User: The target is a glycosyl transferase from Capsulimonas.

Target sequence: MSLSSTASWRLSVLMPVYNEEGTVAQIIQDVLAVPLDLELIVVDDGSTDLTASILHALPADPGDRLKIIYAPRNAGKGAAIRIALSHATGDVVVVQDADREYDPMDFVPMLDQIKAGAVVVYGTRLSPEALRLNQEGDHDKFYLARRLLPILTNVLYGTSITDEATCYKMFRREVLLSIPLRCERFDFCPEVTAKIARRGYRIVEIPIHYHSRTAAEGKKIGWRDAKDAVWALLKFRFFN

Starting minibinder: DKEEEVEEMKEEILDDVEPAARKLREKFLKLEREIEEGGDDPEEKFEELYGDALDTVEFMFAQVDIYIEFVEELKE

The predicted pose of the binder on its target:
Amino acid sequence: MSLSSTASWRLSVLMPVYNEEGTVAQIIQDVLAVPLDLELIVVDDGSTDLTASILHALPADPGDRLKIIYAPRNAGKGAAIRIALSHATGDVVVVQDADREYDPMDFVPMLDQIKAGAVVVYGTRLSPEALRLNQEGDHDKFYLARRLLPILTNVLYGTSITDEATCYKMFRREVLLSIPLRCERFDFCPEVTAKIARRGYRIVEIPIHYHSRTAAEGKKIGWRDAKDAVWALLKFRFFN
Amino acid sequence: DKEEEVEEMKEEILDDVEPAARKLREKFLKLEREIEEGGDDPEEKFEELYGDALDTVEFMFAQVDIYIEFVEELKE
């Protein structure tokens, strides 16, 4: 594989959006304020709340760095990411959820790893360094539940990651484009990780800032969701 | 010392989970070698292994439920 040697590193931020009327305007501002050469590609995945009207009402970006795409109906986070990727022009891509749980300033140290030679960089919420950064202990009752997928991934694929479900996944664009992604719903994270690892790419992790939304977070670690992720990790070990 | 007790329980749970995951990995590597040596259709072999993987993950989640209950009881 030939890695790009460009003198400047442009970042394409891929933002899937579904029913985030409370946060979408601010997270767009947060991303556009990052001191990087970037573009932001927002895909409204058929929102049914005020999200679309808020997006239509945004002021024009002076740098013309913002592109907003409106899907006609909800097809899922994975589908929205794939649409955003098809419009990306940067050397590097990163996923950004619209809920403001993640801090876009972390793109800076993530991109530094790409500039230093990394091909795939994940921001981790769960490493000892990340816990210290966010002034969190590892005694939250759901900590081990969050660790199960990374543990299984590491066992199955020989990786050494601490966080598989992180939205902060950064890739050299050419690498991500070379991977046949099939996901449409919530299975993007296990699919992309499995396919990256199976192809021998090393995943570099760095600690990132993370602020979970309210108590609803705890109910997102259900057995049903885990079964789907396990299926994806097992399936893509052997199939494309 | 609640933090020490949580850390000890975390280690005990991982001591049960890690061997189960390692055993599943050995089955995966064995299957991969059989397929590379011109074995059966990978999809058929995968179905056989999938049941083992689900059992392993169910066991892992049962262990995590024990941890969750332990932490909840310490906070009461």

Reply: All structures and binding outcomes here are computed predictions, not measurements.

User: Would valine in place of the binder's Glu58 make a stronger or weaker candidate?

Reply: Weaker, the predictions suggest. Glu58, in the second helix, rests against the target's Trp223, and with valine no reliable complex emerges. A short, branched side chain may cover that ring poorly.

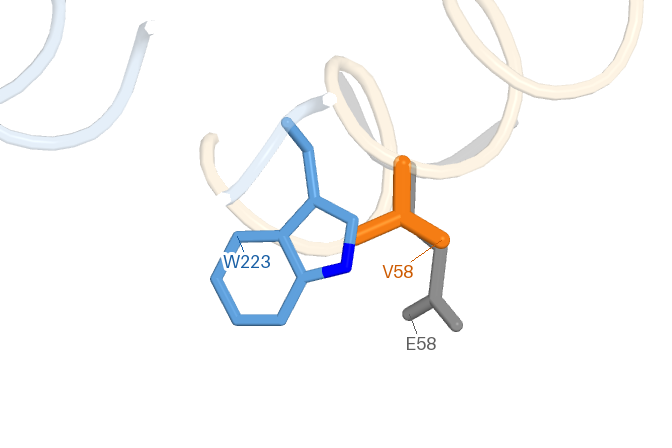
Valine (orange) in place of Glu58 (gray), beside the target's Trp223 (blue). Only one of the repeated predictions is pictured each time, with dashes for its possible hydrogen bonds; the discussion ignores those that don't recur across predictions.

User: Do glutamate in place of Tyr50 and tyrosine in place of Ile68 reduce affinity?

Reply: Yes, predicted affinity falls, and the binder's placement becomes uncertain. In the parent sequence, Tyr50 lies against the target's Trp231 and Leu234, and Ile68 against its Lys141 and Phe142. Charge may suit the first patch badly, but either edit could be responsible.

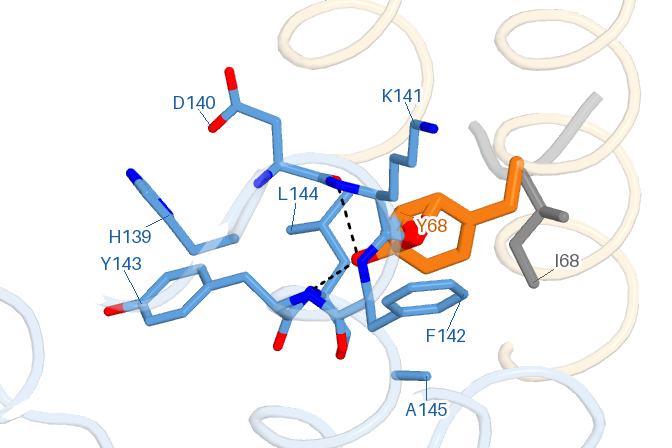
Tyrosine in place of Ile68, with target residues His139 through Ala145.

User: Where does alanine in place of Val57 stand relative to the parent sequence?

Reply: Behind it, as modelled, with no dependable binding arrangement. Val57, midway along the second helix, touches the target's Trp223 and Val230. Alanine is probably too small to fill that space.

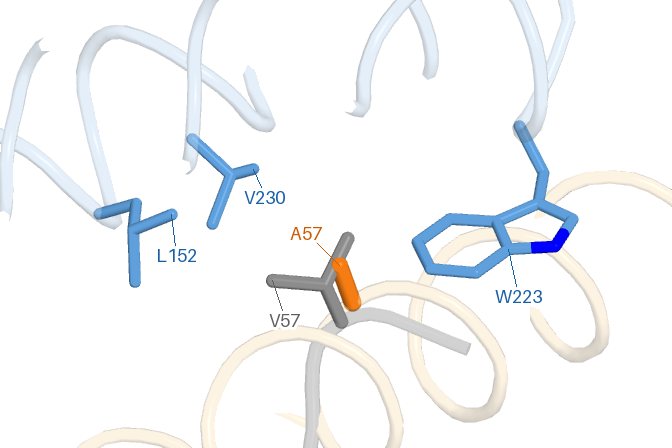
Alanine in place of Val57, near the target's Leu152, Trp223 and Val230.

User: Will the target be bound less tightly with glutamate in place of Ile68?

Reply: No, more tightly, by prediction. Glutamate gives up isoleucine's contact with the target's Lys141, keeps Phe142 and forms a salt bridge with Lys220. That charge pairing likely explains the gain. Glu68 joins the parent sequence.

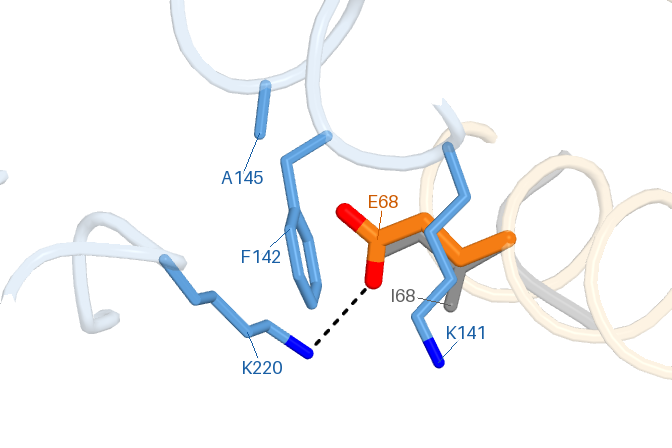
Glutamate in place of Ile68, near the target's Lys141, Phe142 and Lys220.

User: Evaluate glutamate in place of Tyr50 together with leucine in place of Glu68.

Reply: This variant is predicted to underperform the parent sequence badly, without settling into a clear position. Leucine cannot form the salt bridge to the target's Lys220, and the aromatic ring beside its Trp231 is gone. Either loss could matter.

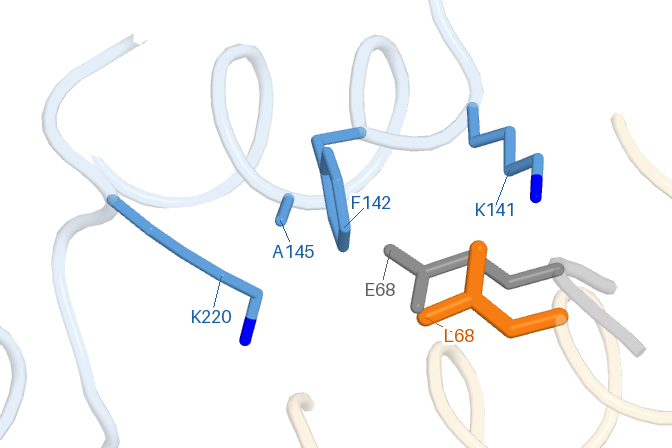
Leucine in place of Glu68, near the target's Phe142 and Lys220.

User: Rate leucine in place of Glu32, plus glutamine in place of Met60, as positive, negative or null for affinity.

Reply: Strongly negative, the predictions say, and the complex is poorly defined. The first edit removes the first helix's salt bridge to the target's Arg237. The second puts a polar group where methionine meets the target's Leu148. Their effects cannot be separated.

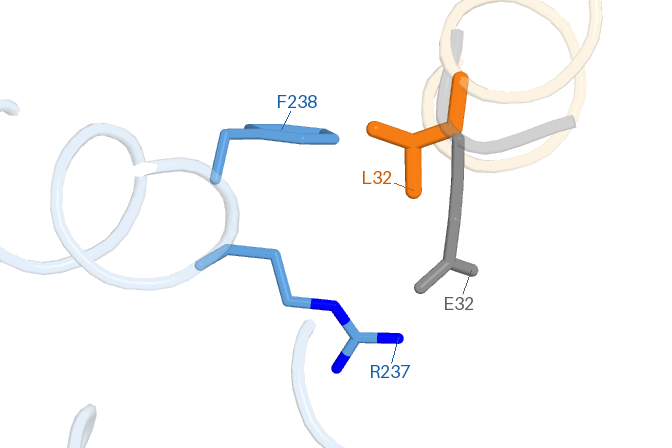
Leucine in place of Glu32, overlaid on the earlier design's pose, near the target's Arg237 and Phe238.

User: Would lysine in place of Val64 make a stronger or weaker candidate?

Reply: Much weaker, as computed, with no trustworthy fit. Val64, in the second helix, nestles among the target's Leu144, Ala145 and Leu148. Lysine probably brings too much length, and an unpaired charge, to this nonpolar patch.

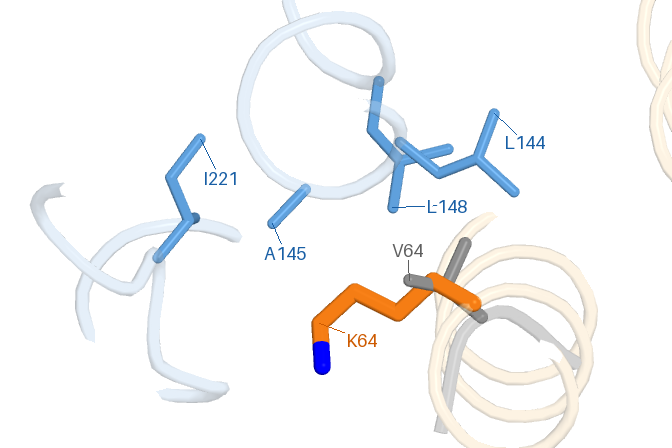
Lysine in place of Val64, near the target's Leu144, Ala145 and Leu148.

User: Do tryptophan in place of Phe46 and leucine in place of Met60 reduce affinity?

Reply: Yes, predicted affinity drops sharply, and the docking is unresolved. Phe46 fits against the target's Trp231, Leu234, Lys235, Phe238 and Phe239, while Met60 meets its Leu148. Both replacements are hydrophobic, so shape may be the problem, at either site.

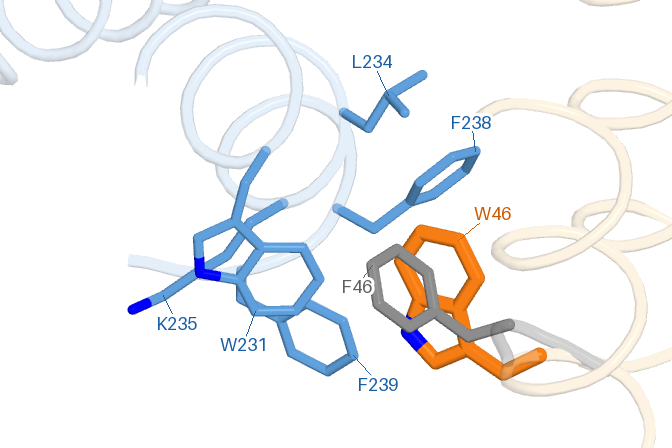
Tryptophan in place of Phe46, near the target's Trp231, Leu234, Phe238 and Phe239.

User: Where does isoleucine in place of Glu58 stand?

Reply: Far behind the parent sequence in the predictions. As with valine, no convincing complex forms. Both branch close to the backbone, which may suit the helix and the target's Trp223 less well than glutamate's flexible chain.

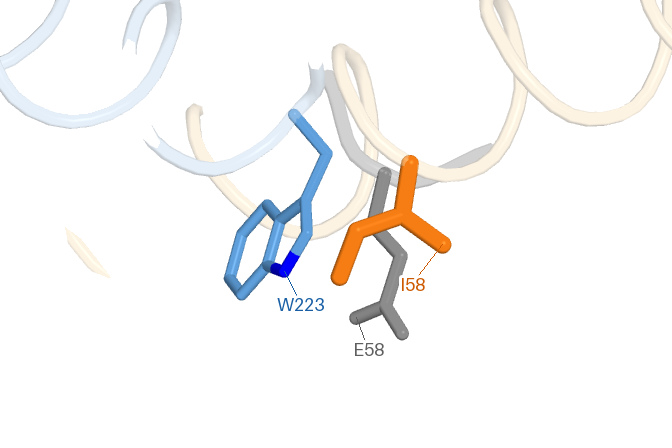
Isoleucine in place of Glu58, beside the target's Trp223.

User: Will the target be bound less tightly with lysine in place of Glu58?

Reply: No, it is expected to be bound far more tightly. Lysine keeps the contact with the target's Trp223. Like glutamate it is flexible, and its positive charge may interact favorably with the aromatic ring. The binder's Val17 also gains the target's Leu148, while its Leu54 leaves the target's Lys227. Lys58 is carried forward.

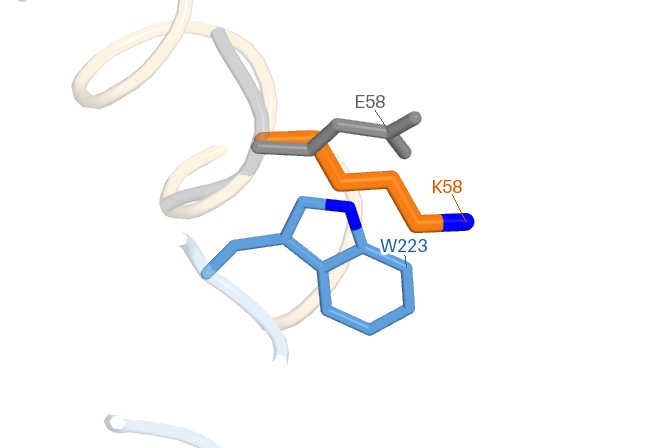
Lysine in place of Glu58, beside the target's Trp223.

User: Evaluate tryptophan in place of Leu31 with methionine in place of Val64.

Reply: The pair is predicted to fall far short of the parent sequence. Tryptophan still touches the target's Phe238, but the binder's Phe46 no longer does. Methionine keeps the target's Leu144 and Ala145 but loses Leu148, as does the binder's Val17. Despite new contacts elsewhere, one or both larger side chains may disturb the fit.

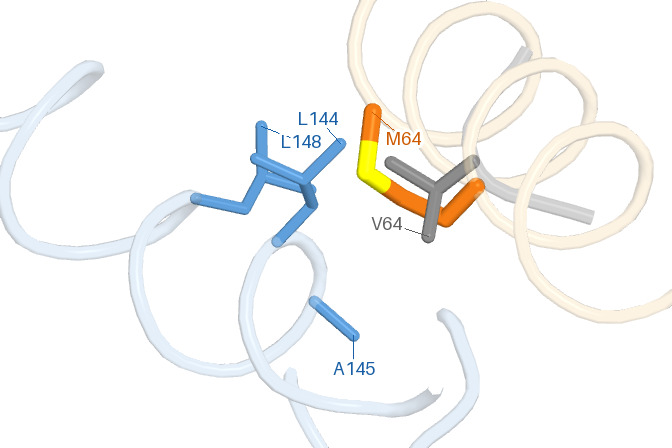
Methionine in place of Val64, near the target's Leu144, Ala145 and Leu148.

User: Rate leucine in place of Glu18, plus lysine in place of Arg25, for affinity.

Reply: Positive, by prediction. Both sit in the first helix. Glu18 only grazes the target's Ile151, and leucine brushes Ile151 and Val155. Lysine, like arginine, leans on Val155 and hydrogen bonds to its backbone. The binder's Tyr50 loses the target's Leu234. These small changes neither explain the gain nor single out an edit. Both are kept.

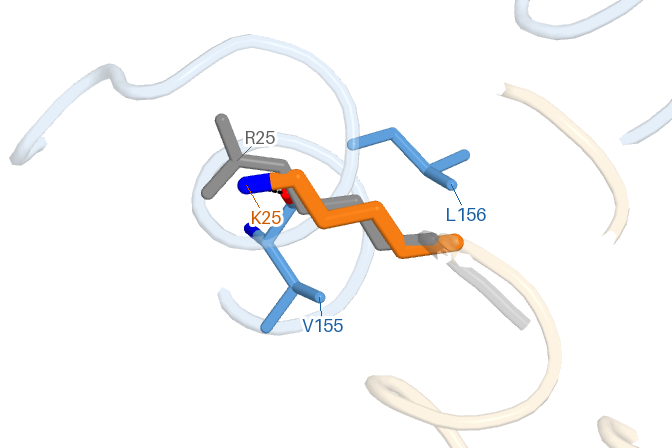
Lysine in place of Arg25, near the target's Val155 and Leu156.

User: Would methionine in place of Phe28 make a stronger or weaker candidate?

Reply: Stronger, as modelled. From the first helix, both side chains reach the target's Leu156, Leu234, Arg237 and Phe238. The binder's Leu24 now meets the target's Leu156, while its Phe46 loses the target's Phe239. Flexible methionine may settle in more easily than a rigid ring. Met28 enters the parent sequence.

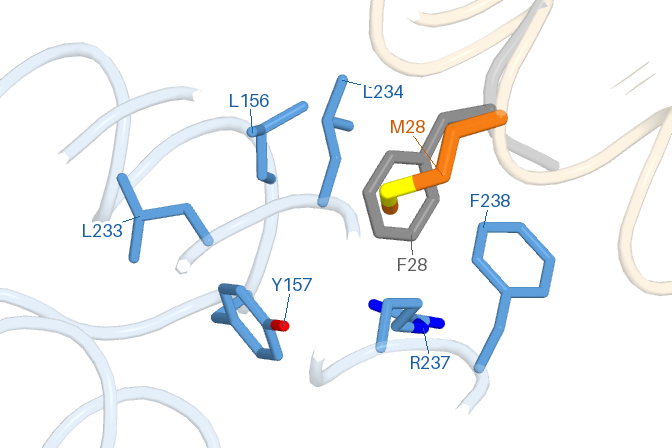
Methionine in place of Phe28, near the target's Leu156, Leu234, Arg237 and Phe238.

User: Does arginine in place of Met60 reduce affinity?

Reply: Yes, the computed loss is large. Methionine lies against the target's Leu148, whereas arginine finds no lasting partner. The binder shifts, and its Leu24 and Ala53 lose the target's Leu156 and Leu234, respectively. A bulky, charged group seems ill suited to this hydrophobic spot.

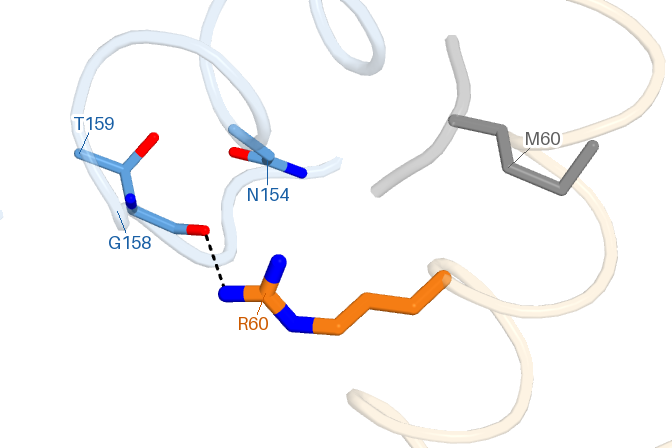
Arginine in place of Met60, with the old binder overlaid on the new pose, near the target's Asn154, Gly158 and Thr159.

User: Where does tryptophan in place of Phe61 stand?

Reply: About level with the parent sequence in the predictions. Both rings, on the second helix, touch the target's Leu148, Gly222, Trp223 and Ala226. Tryptophan trades packing against Ala145 and Ile221 for a hydrogen bond to Ile221's backbone. Gains and losses here and elsewhere seem to cancel, and Phe61 stays.

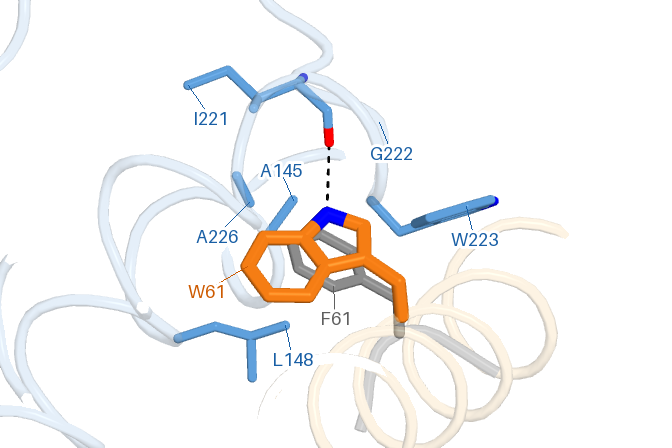
Tryptophan in place of Phe61, near the target's Leu148, Ile221 and Trp223.

User: Will the target be bound less tightly with aspartate in place of Glu3?

Reply: No, predicted binding is about equal. Glu3, at the start of the first helix, sits near the target's similarly charged Asp138. Aspartate avoids that approach but only skims the target's His139, so this edge probably contributes little. Glu3 stays.

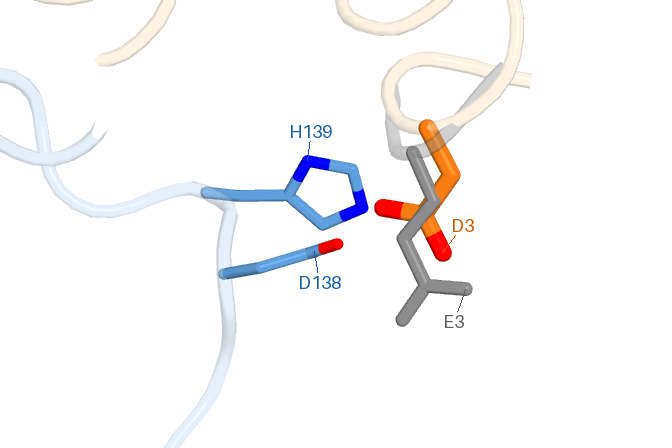
Aspartate in place of Glu3, near the target's Asp138 and His139.

User: Which design comes out best?

Reply: The one carrying Leu18, Lys25, Met28, Lys58 and Glu68. It has a confidently modelled interface and is predicted to bind far better than the starting design.

Its sequence: DKEEEVEEMKEEILDDVLPAARKLKEKMLKLEREIEEGGDDPEEKFEELYGDALDTVKFMFAQVDIYEEFVEELKE

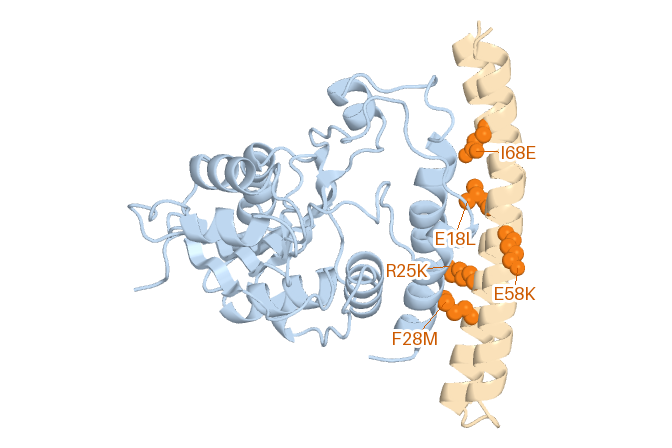
The final complex, with the target pale blue, the binder pale orange and the side chains that differ from the start as orange spheres.

User: What does this target want from a binder?

Reply: The predictions favor a closely fitted hydrophobic core. The binder's Val57, Met60, Phe61 and Val64 cover the target's surface around Leu144, Leu148, Trp223 and Val230, with tryptophan also tolerated at binder position 61. The binder's Met28, Leu31, Phe46 and Tyr50 cover the patch around the target's Trp231, Leu234 and Phe238, with methionine preferred to phenylalanine at position 28.

Around that core, they favor well-placed charges: binder Lys58 against target Trp223, and binder Glu68 paired with target Lys220. The modelled interface also retains binder Glu32's salt bridge to target Arg237 and binder Lys25's hydrogen bond to the backbone of target Val155.

On the binder, they argue against valine or isoleucine at 58, alanine at 57, arginine at 60 and lysine at 64. Bulkier residues at 31 and 46, and glutamate at 50, are also suspect, though each appears only alongside another edit.